# Side-chain swaps in a nanobody against an acyltransferase

The target is an acyltransferase, or possibly one domain of it. The site centres on a stretch of strand and loop that mixes hydrophobic and charged side chains, with aromatic residues from another loop nearby.

Target sequence: MKVGKGVSWGLMAMVDVFWPELITIGDNTIIGYNSTILCHEFLIKELRLGTVEIGANVMIGANATILPGVKIGDGAVVAAGSLVNRDVLAGEFVAGVPIKTLHSSAGGKDAAS

Starting nanobody, 126 residues: QVQLVESGGGLVQAGGSLRLSCAVSGRTSSLKVLGWFRQAPGKEREFVAGIPAIPGPTYVADSAKGRFTISRDNAKNSVYLQMDSLKPEDTALYYCAAIDRTGPLPLEESETYDYWGQGTQVTVSS

Backbone model:
């Protein structure tokens, strides 16, 4: 597992037990309390095995679940209790089960960073 | 850089049992799933059973459920197929196969598997 500088881990946060080497986390990212980063899912006739790439300065809320194969762009925010079943764009604010976009910086208003 | 060698095939009477072995060598640490397929004459190769390289559920084809068990021994780098209550329909060339990639992995599809053995013949007489 590749972890950047200044990453903060909430209590009871869990990474994939068997394939932690598939996880990358960028600098200053916060992993919320009791959140789970999965690189594998055993289904009835399928194994889903994928990397999880979390950028820098990302906020992962408490009790979030990150599914295999997801990329979360720099500065994204994942609200507490969310199920991340798809990629999240840089600066995107997502929430829900499954996630939906609440706010995105892609419209130019927040792109002045 | 991964080799799979099956053994333990042979002739057995209907209702009997047989245990197949697959010796796995080379860069075995990158393997994700090991499995067994079979091909009867004039038929397509079909999935029999699969086992993840880490602790997890085993997968057995509907035609073999309750009769066949897949297992592994990491110390010996080996995978086994225990076949009980054998039927003449189980007569086939049995292949060991392995997956060495990520992504969605439909385990019953032969195209998912990257490495293949040469096979061992199982013949079930009536």
């Amino acid at each position: 597992m590749k972890v950047g500088k200044g990453v903060s881990w909430g209590l009871m946060a869990m990474v994939d037990v068997f394939w932690p080497e598939l996880i990358t986390i960028g600098d200053n990212t916060i992993i919320g309390y009791n959140s789970t980063i999965l690189c594998h899912e055993f289904l009835i006739k399928e194994l889903r095995l994928g990397t999880v790439e979390i950028g820098a300065n990302v906020m992962i809320g408490a009790n979030a679940t990150i599914l295999p194969g997801v990329k979360i762009g720099d500065g994204a925010v994942v609200a507490a209790g969310s199920l991340v079943n798809r990629d999240v764009l840089a600066g995107e604010f997502v929430a829900g089960v499954p996630i939906k976009t609440l706010h995105s910086s892609a419209g130019g208003k927040d792109a002045a960073s | 850089q991964v080799q799979l060698v099956e053994s333990g095939g042979g002739l057995v009477q209907a209702g009997g049992s047989l245990r197949l072995s697959c010796a796995v060598s080379g860069r075995t640490s990158s393997l994700k799933v090991l499995g067994w397929f079979r091909q009867a004459p004039g038929k397509e190769r079909e999935f029999v059973a699969g086992i993840p390289a880490i602790p997890g559920p085993t997968y057995v084809a509907d035609s073999a459920k309750g009769r066949f068990t897949i297992s592994r021994d990491n110390a010996k780098n080996s995978v086994y197929l225990q076949m009980d209550s054998l039927k003449p329909e189980d007569t086939a060339l049995y292949y060991c196969a392995a997956i060495d990639r990520t992504g969605p992995l439909p385990l019953e599809e032969s195209e998912t598997y990257d490495y293949w053995g040469q096979g061992t013949q199982v013949t079930v007489s009536s």

Numbering is sequential along each chain, not by an antibody scheme. All structures and outcomes here are computed, and none has been tested by experiment.

The nanobody's CDR3 runs alongside target K45 to L49, forming backbone hydrogen bonds as a neighbouring strand would. CDR2 covers target F18, W19 and F42 and reaches L43 to K45, while K32 in CDR1 rests against target W19 and L49. Each design alters only the nanobody and is compared with the current lead, initially the starting sequence.

## A53→V and I54→Y

In CDR2, A53 makes no consistent contact, while I54 lies against target F18, W19 and F42. The design is predicted to bind more tightly and becomes the current lead, so both swaps carry forward. V53 grazes W19, and Y54 keeps F18 and W19 but leaves F42. A tyrosine ring plausibly suits these aromatic neighbours, though the credit cannot be divided between the swaps.

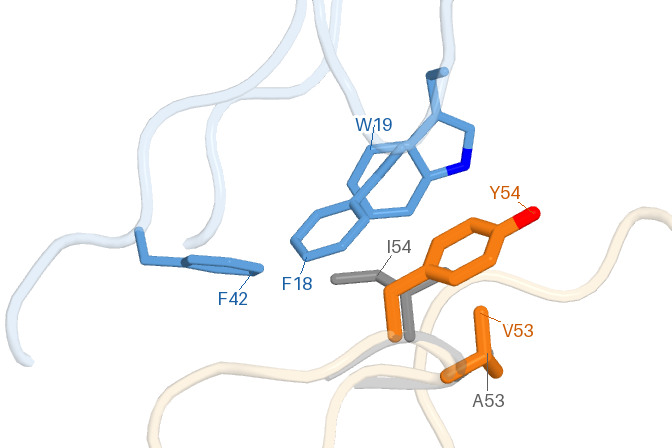
I54→Y and A53→V beside target F18, W19 and F42, with old side chains gray, new ones orange and target residues blue. These views use one predicted model apiece and draw its polar contacts as dashes; the text counts only contacts that most of the models share.

## L107→F

L107 in CDR3 forms a backbone hydrogen bond with target K45 and lies against K45 and E46. With phenylalanine, the design ranks lower. The ring keeps these contacts and adds target L47, but binder Y59 loses its hydrogen bond to target L43. The extra bulk may disturb the neighbouring CDR2.

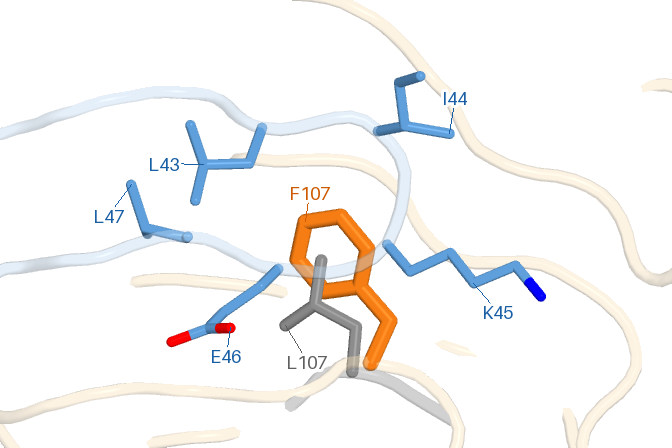
L107→F with target L43 to L47.

## P57→F and T102→Y

P57 in CDR2 rests on target F42, and T102 in CDR3 touches target L22 and L49 in the current lead. The pair is predicted to bind more weakly. Both new rings keep the old partners, but binder K32 loses target W19. Either ring could be shifting the loops.

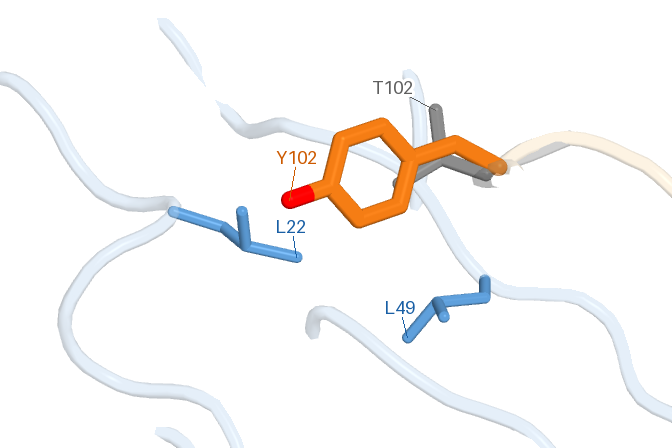
T102→Y with target L22 and L49.

## Y59→H and G103→P

Y59 in CDR2 hydrogen-bonds to the backbone of target L43 and touches I44 and K45, while G103 in CDR3 pairs with the backbone of target L49. By the model, this design is far less likely to bind, and it has no reliable placement. Histidine has a shorter reach than tyrosine, and proline restricts the backbone and lacks an amide hydrogen, so either swap could break a hydrogen bond.

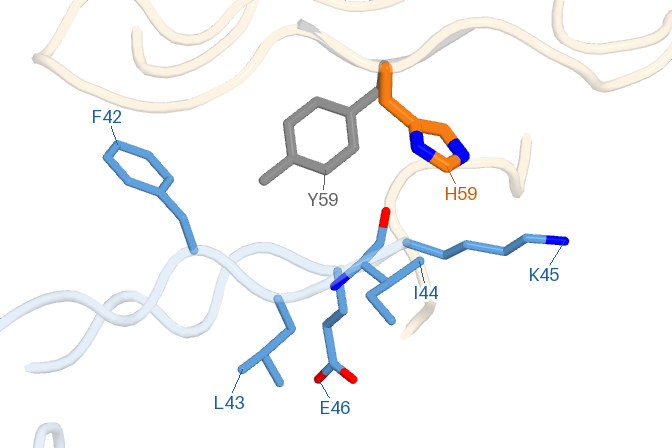
Y59→H laid onto the earlier design's pose, with target F42 to E46.

## G56→E and L107→D

G56 in CDR2 only brushes target F42, and L107 sits against target K45 and E46. The design ranks far lower, and the model cannot settle on a complex. Glutamate may crowd F42, or aspartate may be repelled by E46 while giving up leucine's hydrophobic surface.

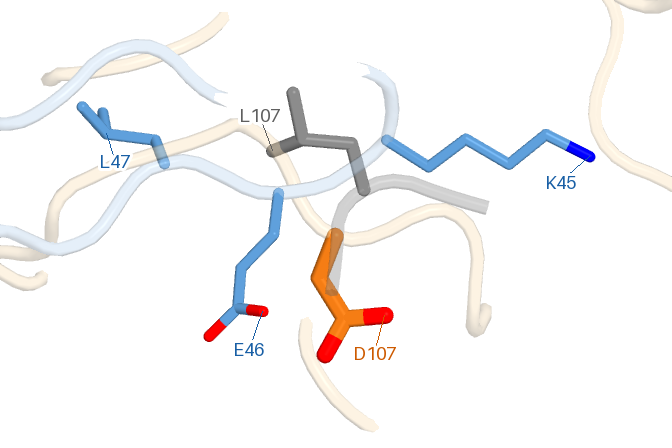
L107→D laid onto the earlier design's pose, with target K45, E46 and L47.

## L105→Y

L105, in the middle of the paired CDR3 segment, meets target L47 through both a backbone hydrogen bond and its side chain. Predicted binding is much weaker with tyrosine, and no dependable arrangement emerges. A long, rigid ring may not fit where leucine does.

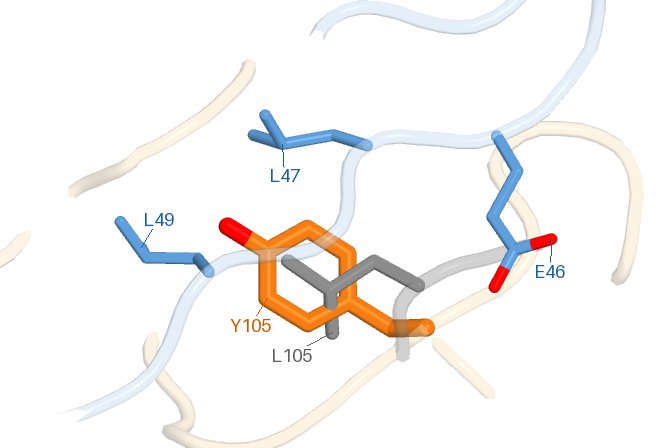
L105→Y laid onto the earlier design's pose, with target E46, L47 and L49.

## L107→T

This swap puts a smaller, polar side chain where leucine meets target K45 and E46. The design ranks far below the current lead, with its position on the target uncertain. Threonine probably cannot cover the aliphatic parts of those residues as leucine does.

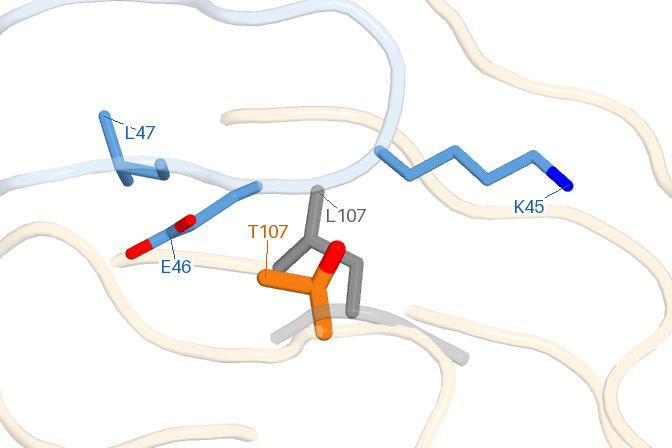
L107→T laid onto the earlier design's pose, with target K45, E46 and L47.

## E108→M

E108 in CDR3 lies against target K45 and forms a salt bridge with it. With methionine, the design is predicted to bind far more weakly. M108 still touches K45 but cannot pair with its charge, and binder L107 also loses its side-chain contact there. Glutamate may help hold the lysine in place for both residues.

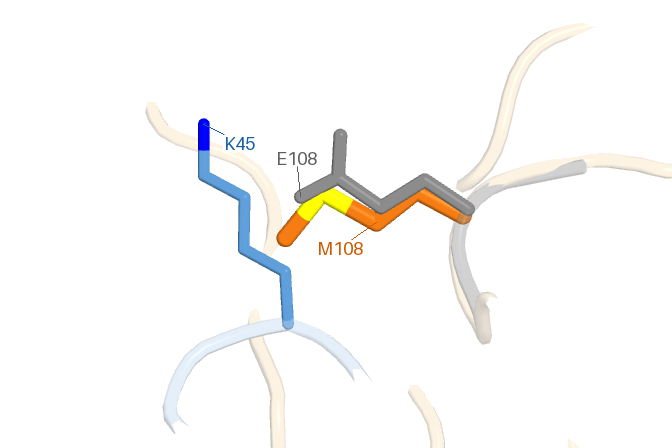
E108→M with target K45.

## L105→F

Here a ring with no hydroxyl replaces the leucine that pairs with target L47. The model finds binding much less likely and offers no trustworthy complex. Since tyrosine behaves alike, the problem is probably the ring's size or shape rather than polarity.

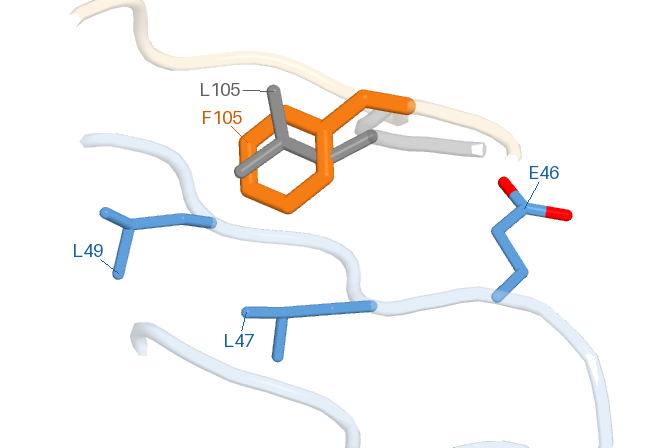
L105→F with target E46, L47 and L49.

## P55→M and L107→K

P55 in CDR2 touches target F18, and L107 adjoins target K45 and E46. The combination ranks far lower and cannot be placed with confidence. Losing proline may loosen CDR2, and lysine brings a positive charge near K45, but their effects cannot be separated.

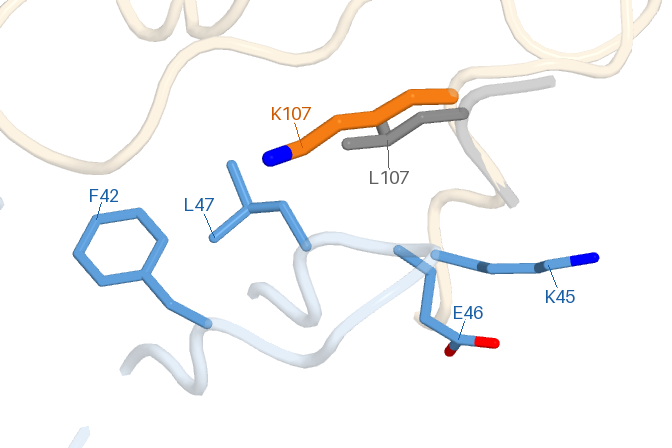
L107→K with target F42, K45, E46 and L47.

## G103→Y

G103 has no side chain and hydrogen-bonds to the backbone of target L49. Much weaker binding is predicted for tyrosine, with no well-defined complex. The position may need glycine's small size or conformational freedom, which would also fit the earlier design containing proline.

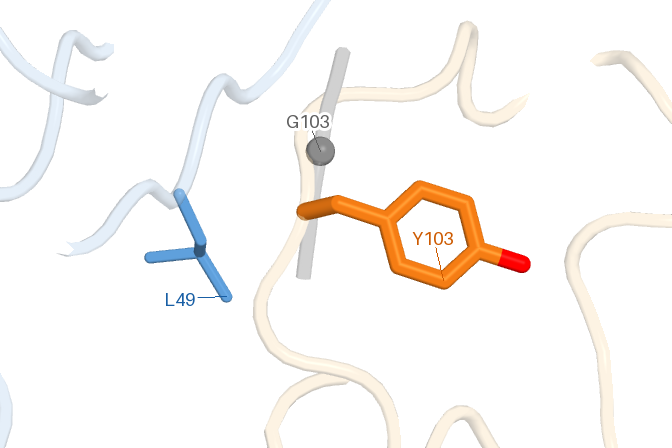
G103→Y with target L49.

## E108→I

A branched hydrocarbon replaces the glutamate that pairs with target K45. This design is far less likely to bind, by the model, and its placement is unresolved. As with methionine, hydrophobic surface seems a poor substitute for the acid.

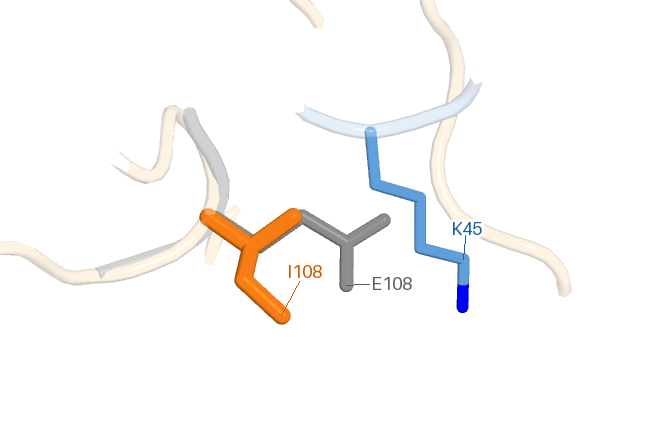
E108→I laid onto the earlier design's pose, with target K45.

## V33→M and E108→D

V33 in CDR1 lightly touches target L47, while E108 makes the salt bridge to target K45. Together the swaps rank lower. M33 sits more fully against L47, but D108 only grazes K45, probably because it is too short. The drop is smaller than with methionine or isoleucine at 108, which could reflect either the retained charge or M33.

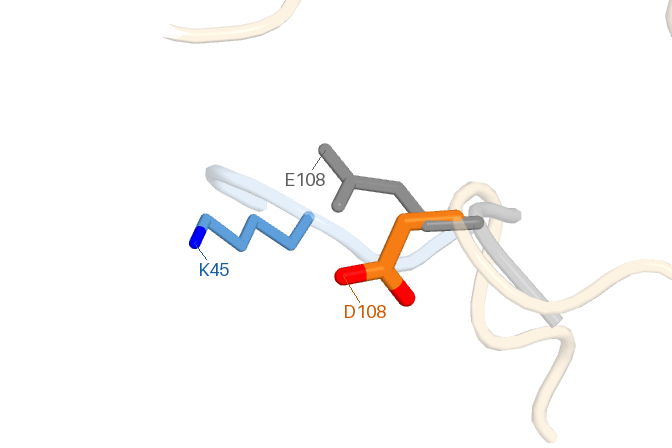
E108→D with target K45.

## E108→S

Serine keeps some polarity at the position facing target K45, without glutamate's length or charge. The design is predicted to bind much more weakly. S108 hardly reaches K45, and binder L107 again loses its side-chain contact with it, suggesting that polarity alone is not enough.

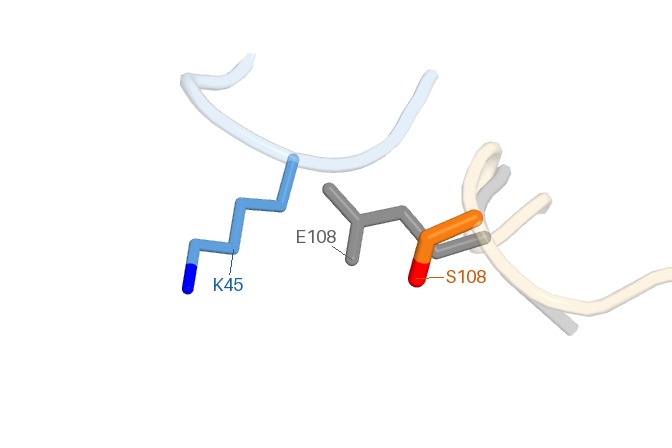
E108→S with target K45.

## T102→S

This swap removes a methyl group from the threonine that touches target L22 and L49. The design ranks far lower. S102 keeps L49 but loses L22. The missing methyl may have supplied hydrophobic surface or helped shape the loop.

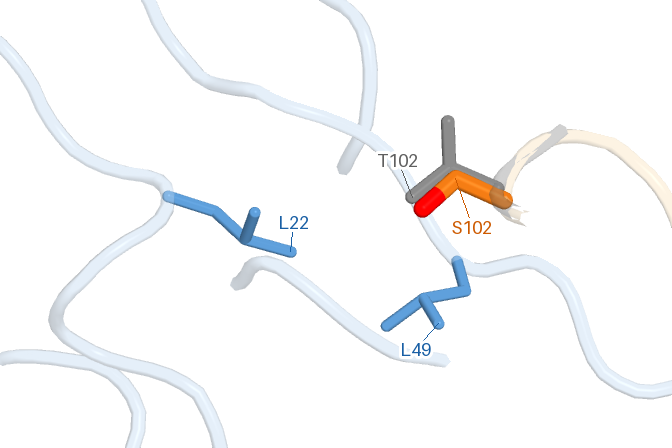
T102→S with target L22 and L49.

## T102→I

Isoleucine keeps threonine's branching beside target L22 and L49 but replaces its hydroxyl with hydrocarbon. Tighter binding is predicted, and the design becomes the current lead, adding I102 to V53 and Y54.

Like serine, I102 touches L49 but not L22, so the contacts alone do not explain the difference. A branched, nonpolar side chain probably suits L49 better. Binder E108 still touches target K45, although the salt bridge no longer appears.

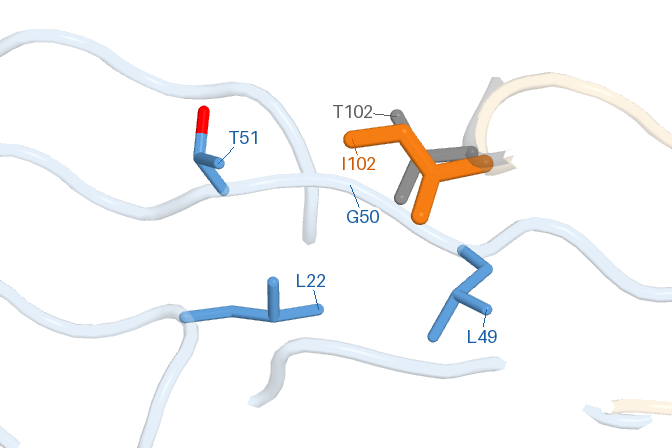
T102→I with target L22, L49, G50 and T51.

## Y54→I and G56→A

Y54 lies against target F18 and W19, and G56 skims target F42. With the original isoleucine restored and alanine added, the design ranks far lower. I54 regains F42 while keeping F18 and W19, A56 also meets F42, and the salt bridge from binder E108 returns. Binder P57, however, loses F42. The cost could come from losing the ring or from alanine reshaping CDR2.

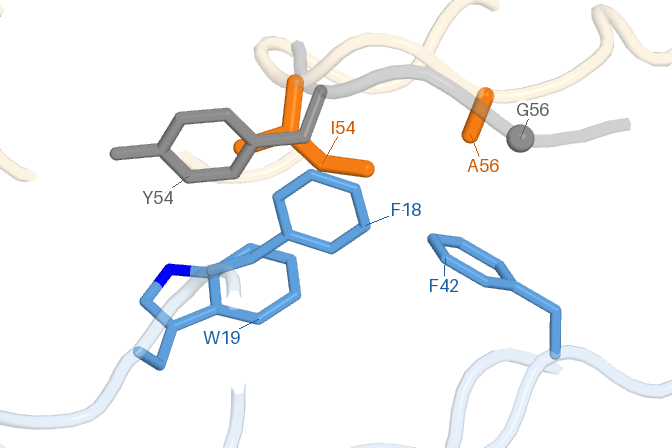
Y54→I and G56→A with target F18, W19 and F42.

## Y54→E

An acid replaces the tyrosine against target F18 and W19. The model rates the design less likely to bind. E54 still touches both rings, but binder K32 loses target W19. A charged group is probably a poorer partner than tyrosine for this aromatic patch.

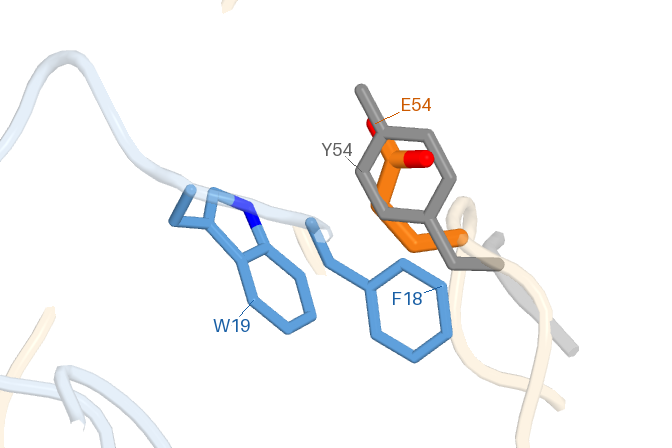
Y54→E with target F18 and W19.

## The final design

The best design overall carries A53→V, I54→Y and T102→I. It ranks far above the start, though its predicted interface is only moderately confident.

Final sequence: QVQLVESGGGLVQAGGSLRLSCAVSGRTSSLKVLGWFRQAPGKEREFVAGIPVYPGPTYVADSAKGRFTISRDNAKNSVYLQMDSLKPEDTALYYCAAIDRIGPLPLEESETYDYWGQGTQVTVSS

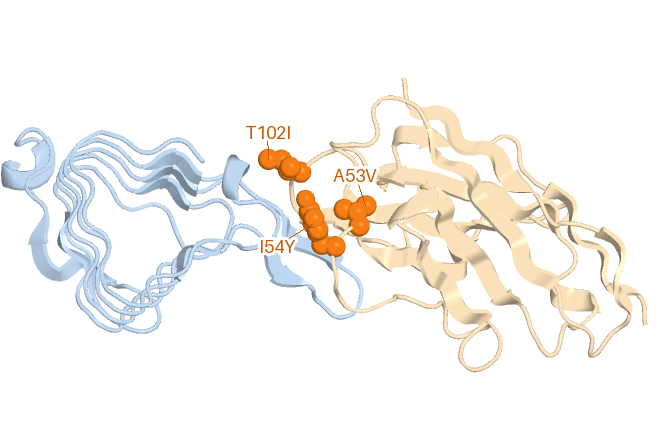
The final complex, with the target pale blue, the nanobody pale orange and side chains that differ from the start as orange spheres.

## What the target asks of a binder

The predictions favor a CDR3 that pairs with the backbone of target L49, L47 and K45 through binder G103, L105 and L107. They favor glycine at 103 and leucine at 105 and 107, with rings disfavored at all three. Threonine at 107 also ranks lower, as do charged residues there, though these come only in double swaps.

Beside target L49, a branched hydrophobic residue is preferred at binder 102, and serine is to be avoided. Facing target K45, glutamate at 108 outranks every alternative tried, even though the final model lacks its salt bridge.

In CDR2, the predictions favor tyrosine at 54 against target F18 and W19, alongside V53, and disfavor an acid there. Binder P52, P55 and P57 cover target F18 and F42, Y59 holds the backbone of target L43, and K32 from CDR1 spans target W19 and L49. These residues and G56 are reasonable to keep, though none is tested alone. Throughout, the model seems to reward a close fit that preserves neighbouring contacts more than added bulk.